The target is a CARDB domain-containing protein from a Planctomycetota bacterium.

Target sequence: MYNQAASRQSVTNGTNQFSPAMPMSGANTVRASVTVYNLGGATSLTVTFQSSNDLQNWMSETADTGFVVGTAFTAARTISNAYVRLMYTVVGTGTLVCAADVYSSQQ

Starting nanobody, numbered sequentially along the chain: EVQLVESGGGLVQAGGSLRLSCVASGISIRGELLAWYRQPPGNERDWVATIIGGKIHYADSVKGRFTVSRDNAKNTLYLQMNSLEPEDTATYYCWDAPEDIWGQGTLVTVSS

The predicted pose of the binder on its target:
């Protein structure tokens, strides 16, 4: 299953940005393709899957780090909660621009 | 509740050293995305360093002088600051990115 988490997301250092929540809908595995269009002075982008059952309390999976200009995939993450989202975090300074697409499956 | 408490700031002469601590409660810092920032007097908050997983990234201005470490048993993040310069004068903050929580800061003053 495919969900576009962001098409052109600005992410500024010292804050987080989040995708909309996406229902797992019986899936238990997620992975994202992450595209960084420009780093805007940042060192890299870190992308973290977060999951929740109540859309209020979120737990983080292991973060995927080191995204630079271009497209790369996160590791696959096992999700037992009902909802998932991405958290975008800048490493370094400045503001970067990225996109992300989430793929979910059942194992 | 999640809290971060910085300590270890003070007055130090140029060339000196200080170790800052950031004690976390309400979260485990193991594997957590954590950062040090600083705010010089009258200026905006600047990035100092980030630790995520096994990787540590430093601002160019502090590379080779500052070292980040983590003690998971004490739930504490450290910033070892060596070869301090007057421009390192600032209030130092730790930031927990996932919870978007900042500590209250600890003041470091480096005299010339």
């Amino acid at each position: 299953m495919y969900n576009q988490a962001a098409s052109r997301q600005s992410v500024t250092n010292g804050t987080n940005q989040f995708s909309p929540a996406m229902p797992m809908s019986g899936a238990n595995t997620v992975r994202a393709s992450v595209t960084v269009y420009n780093l805007g002075g940042a060192t890299s982008l870190t992308v973290t899957f977060q999951s929740s059952n109540d859309l209020q309390n979120w737990m983080s999976e292991t973060a995927d780090t080191g995204f630079v200009v271009g497209t790369a995939f996160t590791a696959a993450r096992t999700i037992s909660n009902a909802y998932v989202r991405l958290m975008y975090t800048v490493v370094g300074t400045g503001t970067l621009v990225c996109a992300a697409d989430v793929y979910s499956s059942q194992q | 509740e999640v809290q971060l408490v910085e300590s270890g700031g003070g007055l130090v002469q140029a060339g000196g050293s200080l170790r800052l601590s950031c004690v976390a409660s309400g979260i485990s810092i193991r594997g957590e995305l954590l950062a040090w920032y600083r705010q010089p007097p009258g200026n905006e908050r600047d990035w100092v360093a980030t630790i995520i997983g096994g990787k540590i990234h430093y601002a160019d201005s502090v590379k080779g002088r500052f070292t980040v470490s983590r003690d998971n048993a004490k739930n504490t993040l450290y910033l070892q600051m060596n070869s301090l310069e007057p421009e390192d004068t600032a209030t130092y903050y730790c930031w927990d990115a996932p919870e978007d929580i900042w500590g209250q800061g600890t003041l470091v003053t480096v005299s010339s």

Every structure here is a model, and calculation, not experiment, decides whether a swap strengthens binding, weakens it or leaves it alone.

What happens when the binder takes asparagine in place of Gly31, phenylalanine in place of Leu33 and aspartate in place of Pro98? Gly31 has no steady contact, while Leu33 rests on the target's Thr46 and Thr89, and Pro98 on its Met87. Predicted binding is weaker, so the starting design remains the baseline. No reliable pose emerges, and no single swap can be blamed.

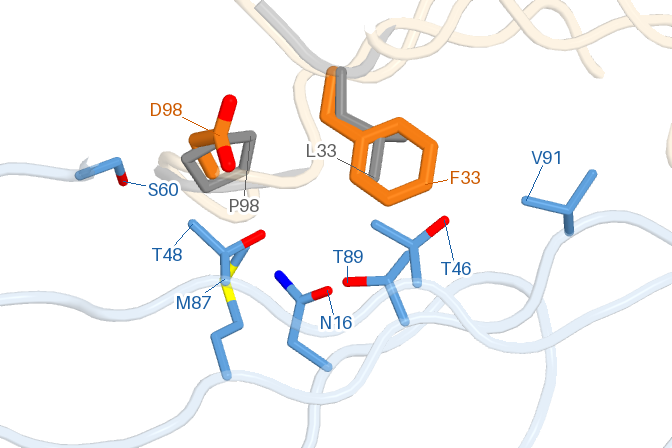
Phe33 and Asp98 are laid onto the earlier pose near target Thr46, Met87 and Thr89, with old side chains gray, new ones orange and target residues blue. These views use one predicted model apiece and draw its polar contacts as dashes; the text follows the consensus of the predictions, so the two can differ.

How does aspartate in place of Pro98, the CDR3 residue against target Met87, fare alone? It is expected to reduce affinity, and the model finds no convincing pose. Proline restricts the backbone, so this baseline may depend on its stiffness.

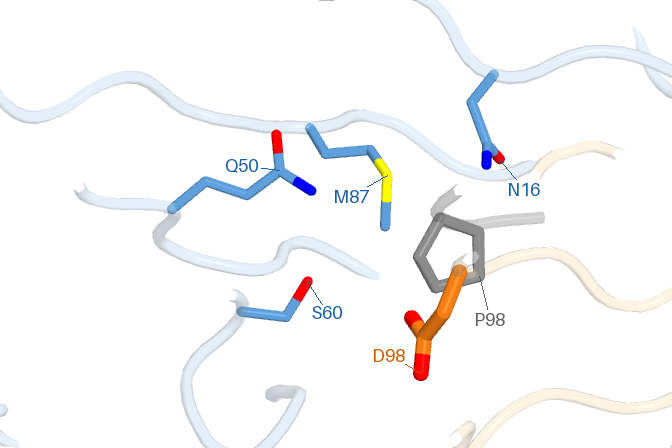
Aspartate replaces Pro98 near target Ser60 and Met87.

Would small, uncharged alanine in place of Pro98 suit the spot beside target Met87? The calculation disfavors it. The pose is again uncertain, which suggests that charge alone does not explain the aspartate result.

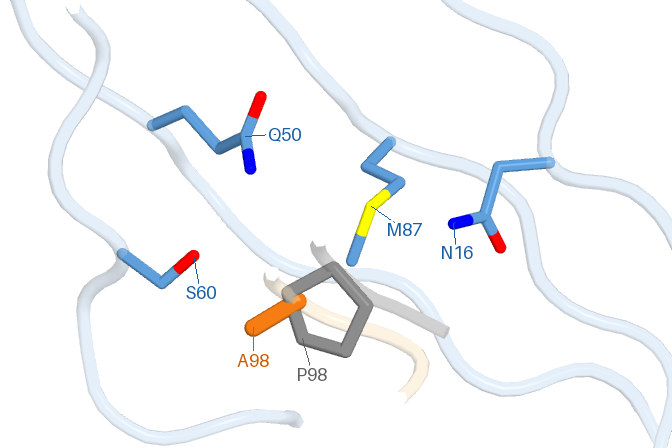
Alanine replaces Pro98 near target Asn16 and Met87.

What about tyrosine in place of Leu33, the CDR1 residue lying on target Thr46 and Thr89? The predicted effect is negative. Without a dependable pose, there is no telling whether the ring or its hydroxyl is responsible.

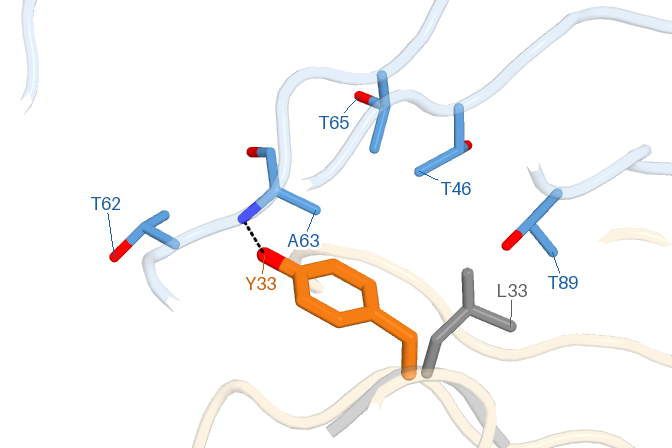
Tyrosine replaces Leu33 near target Thr46 and Thr89.

Can isoleucine in place of Pro98 offer target Met87 a hydrophobic partner? The swap is predicted to weaken binding and yields no trustworthy pose. Charged, small and greasy replacements all lose on this baseline, consistent with a role for proline's shape.

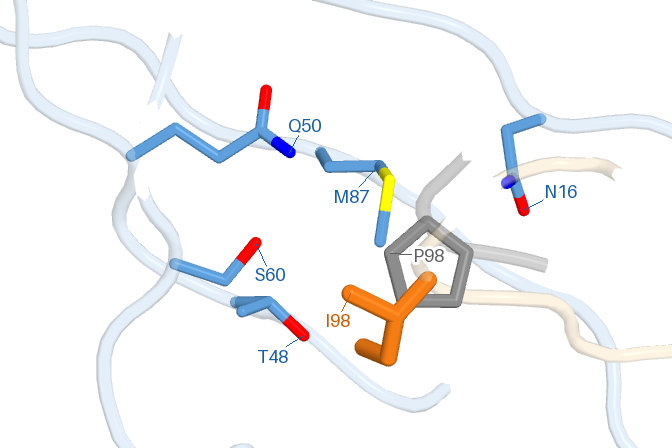
Isoleucine replaces Pro98 near target Thr48 and Met87.

Binder Asp100, also in CDR3, only grazes target Asn16, so what does tyrosine in place of Asp100 do? It is expected to reduce affinity. The binder has no well-defined placement, and so faint an original contact does not explain the loss.

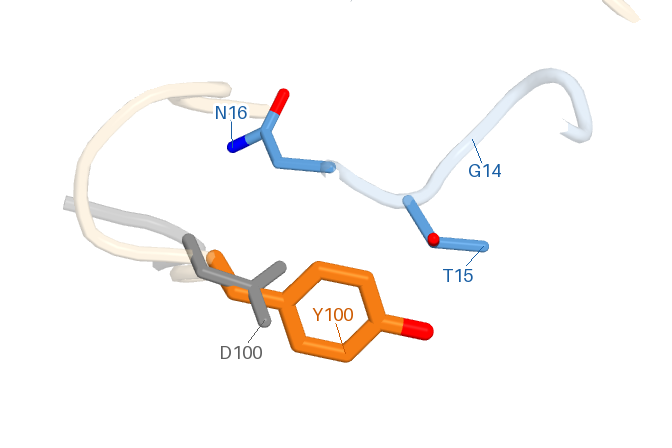
Tyrosine replaces Asp100, laid onto the earlier pose near target Thr15 and Asn16.

And lysine in place of Asp100, reversing the charge beside target Asn16? Predicted binding is weaker, with the pose unresolved. Aspartate may help shape the loop in a way that neither larger residue can.

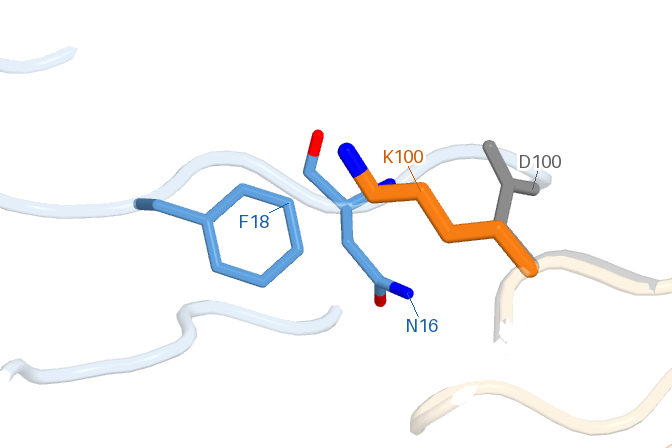
Lysine replaces Asp100, laid onto the earlier pose near target Asn16 and Phe18.

In CDR2, Ile52 sits against target Ala63 and Thr65. Does leucine in place of Ile52 matter? The calculation disfavors it and settles on no clear pose. Leucine is the same size but branches farther from the backbone, so shape may count here.

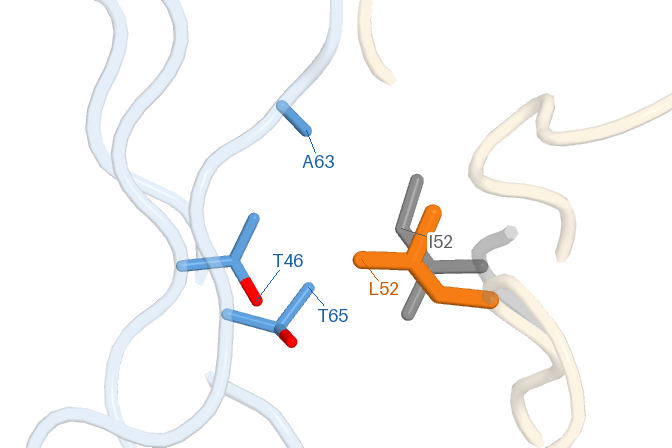
Leucine replaces Ile52 near target Ala63 and Thr65.

What comes of combining valine in place of Thr50, proline in place of Ala97 and leucine in place of Asp100? Thr50 touches target Val91, Ala97's backbone hydrogen-bonds to target Asn16, and Asp100 brushes that same asparagine. The predicted effect is negative, and no reliable pose results. Proline constrains the backbone and lacks an amide hydrogen, which could disturb the bond, but the swaps cannot be separated.

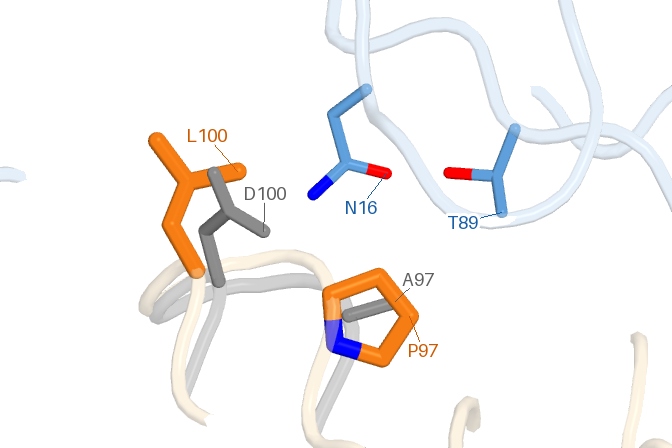
Pro97 and Leu100 are laid onto the earlier pose near target Asn16 and Thr89.

How does tyrosine in place of His57, a CDR2 residue resting on target Val91, compare? Predicted binding is far stronger, and this design becomes the baseline. Tyr57 keeps the same partner, but its larger, less polar ring probably covers valine's methyl groups better.

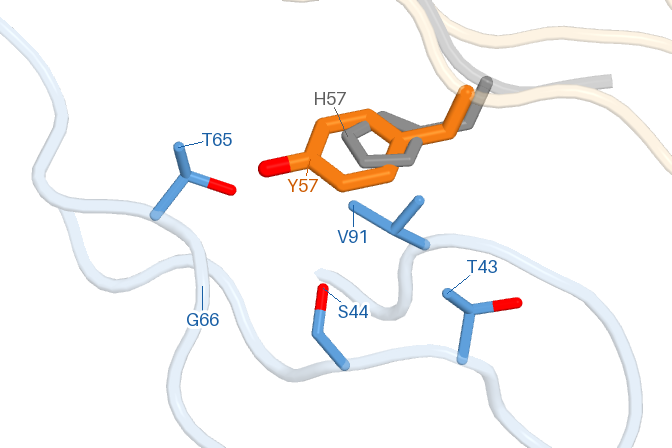
Tyrosine replaces His57 near target Thr65, Gly66 and Val91.

What does histidine in place of Ala97 do where the binder's backbone bonds to target Asn16? It is predicted to weaken binding. His97 hydrogen-bonds to the target's Thr15 backbone and Thr89 and presses against Met87 and Thr89, while binder Asp100 settles onto Asn16. However, the bond from position 97 to Asn16 disappears, binder Leu33 leaves Thr46 and Thr89, and binder Thr50 leaves Val91. The added bulk seems to pry neighboring contacts apart.

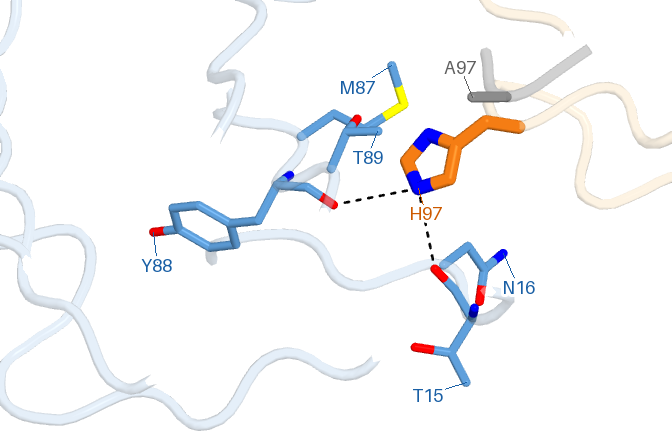
Histidine replaces Ala97 near target Thr15, Met87 and Thr89.

Binder Ile52 now touches target Thr46 and Thr65. What follows from valine in place of Ile52? The swap is expected to enhance affinity and joins Tyr57 in the baseline. Val52 keeps only Thr65, so the contacts do not explain the gain. Perhaps the site suits a compact residue that, unlike leucine, branches close to the backbone.

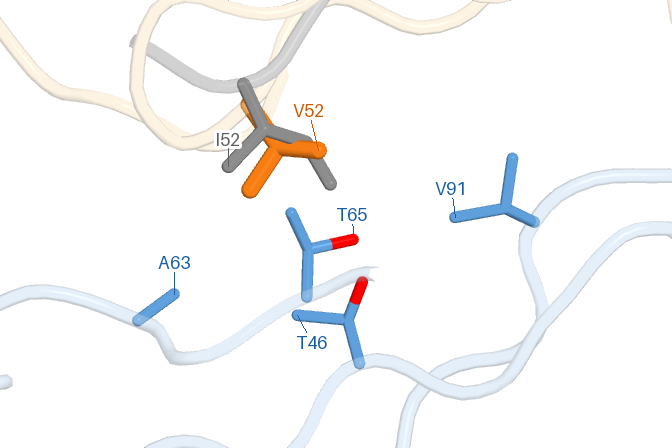
Valine replaces Ile52 near target Thr46 and Thr65.

With Tyr57 and Val52 present, how does aspartate in place of Pro98 fare beside target Met87? Predicted binding is essentially unchanged, and the baseline keeps its proline. Asp98 trades Met87 for packing and a hydrogen bond with target Ser60. A firmer CDR2 contact may make proline's stiffness less necessary.

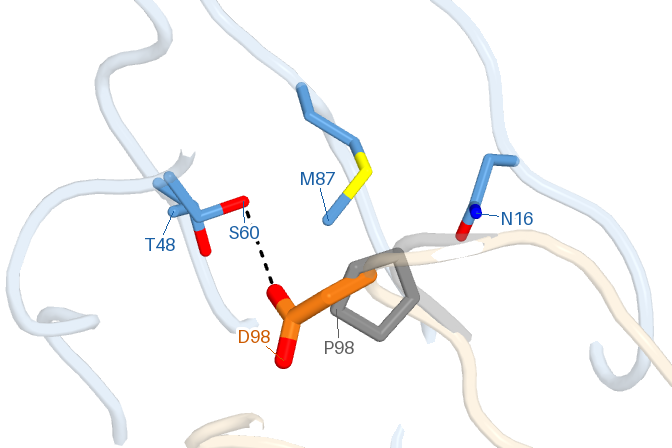
Aspartate replaces Pro98 near target Ser60 and Met87.

What if there is arginine in place of Tyr57, the ring against target Val91? The calculation strongly disfavors it. The binder adopts a different pose, where Arg57 lies against the target's Thr35, Tyr37 and Ala99, hydrogen-bonds to that tyrosine and forms a salt bridge with target Asp101. A charged group is probably a poor partner for Val91, and the new bonds do not appear to compensate.

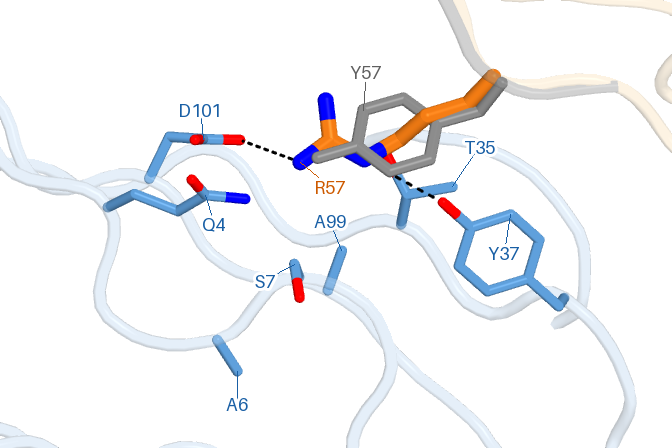
Arginine replaces Tyr57 near target Tyr37 and Asp101, with the old binder laid onto the new pose.

Lys55 in CDR2 scarcely reaches target Thr65. Does isoleucine in place of Lys55 make a difference? The predicted effect is neutral, and the baseline stands. Ile55 is just as marginal a contact, suggesting that this position lies at the rim of the interface.

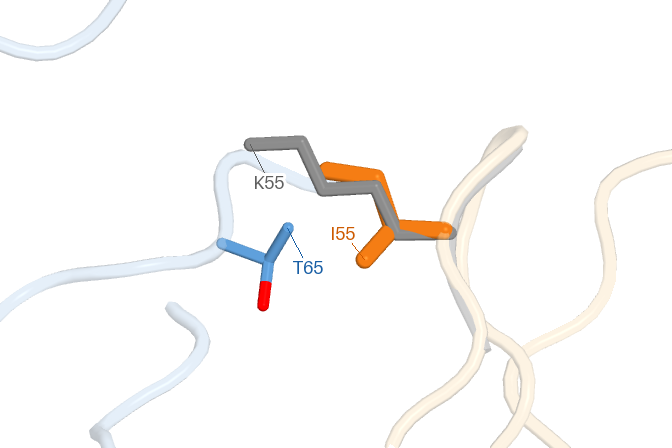
Isoleucine replaces Lys55 near target Thr65.

What about histidine in place of Glu32, phenylalanine in place of Leu33 and aspartate in place of Pro98 together? Glu32 has no steady partner, Leu33 lies on target Thr46 and Thr89, and Pro98 on target Met87. The design is favored by the calculation, and all three swaps enter the baseline.

His32 makes no steady contact either. Phe33 keeps both threonines and adds target Val90 and Val91, while Asp98 touches Met87 and hydrogen-bonds to Ser60. Binder Asp100 gains packing with target Asn16, and binder Trp95 loses Asn16 and Thr89. Phenylalanine's broader nonpolar face plausibly helps, though no design isolates it. Rings at 33 lost before CDR2 changed, so any benefit probably depends on the surroundings.

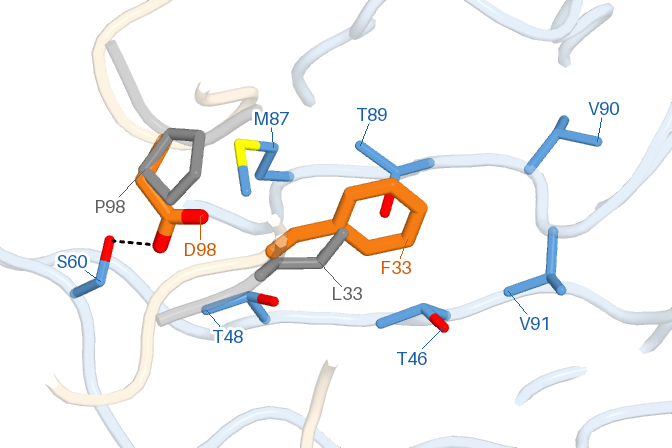
Phenylalanine replaces Leu33 and aspartate replaces Pro98 near target Ser60, Met87, Thr89 and Val91.

What results from isoleucine in place of Phe33, serine in place of Val52 and alanine in place of Tyr57? Phe33 covers target Thr46, Thr89, Val90 and Val91, Val52 meets Thr65, and Tyr57 meets Val91. Predicted binding is much weaker. Ile33 retains only Thr89, Ser52 skims Thr46, Ala63 and Thr65, and Ala57 hardly reaches Val91. The pose shifts, and binder Tyr37 loses its hold on target Asn13 and Gly14. Together, the swaps probably remove too much nonpolar surface.

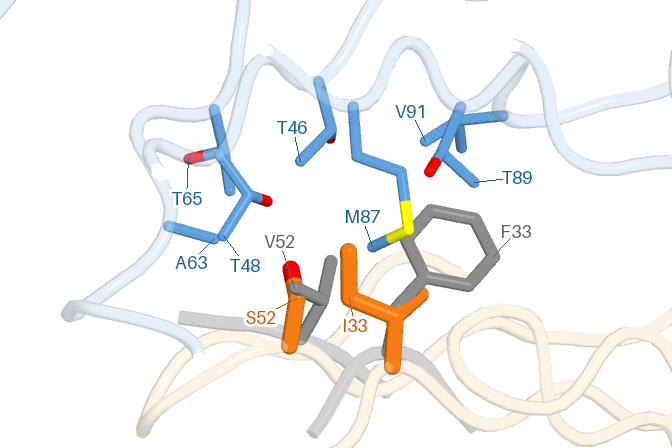
Isoleucine replaces Phe33 and serine replaces Val52 near target Thr46, Thr65 and Thr89.

The best design overall carries His32, Phe33, Val52, Tyr57 and Asp98. Its modelled interface is confident, and its predicted binding is far stronger than the starting nanobody's.

Final sequence: EVQLVESGGGLVQAGGSLRLSCVASGISIRGHFLAWYRQPPGNERDWVATIVGGKIYYADSVKGRFTVSRDNAKNTLYLQMNSLEPEDTATYYCWDADEDIWGQGTLVTVSS

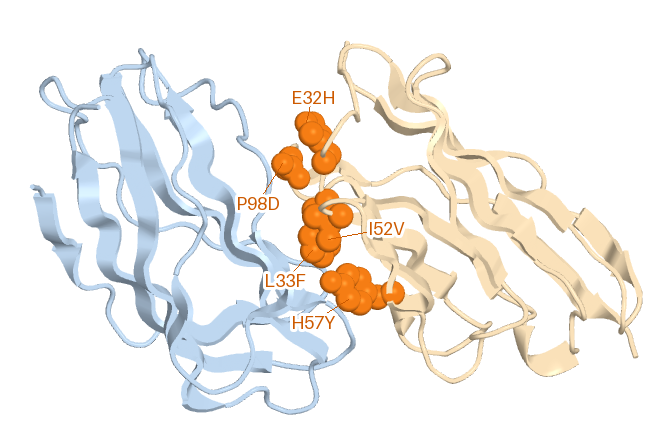
The final complex shows the target in pale blue, the binder in pale orange and the side chains that differ from the start as orange spheres.

The predictions favor covering the target's strands with nonpolar surface, especially around Val91. Binder position 57 does best with tyrosine, and position 52 with valine against target Thr65. With those present, phenylalanine fits at 33, spanning target Thr46 and Thr89 through Val91, and position 98 accepts either proline on Met87 or aspartate bonded to Ser60.

The binder's framework also carries the modelled interface, though these residues are never swapped. Its Tyr37 hydrogen-bonds to target Asn13 and the Gly14 backbone, Trp47 lies on Val91 and Gly92, and Trp102 on Gly14. In CDR3, Trp95 covers target Gly14 and Thr15, and the calculations prefer small Ala97 and Asp100 beside target Asn16.

They disfavor arginine at 57, histidine at 97 and shrinking 33, 52 and 57 together. Leucine at 52, tyrosine at 33 and replacements for Asp100 also lose, but are tested only on the starting design, and position 98 shows that a swap's predicted effect can change with the rest of the binder.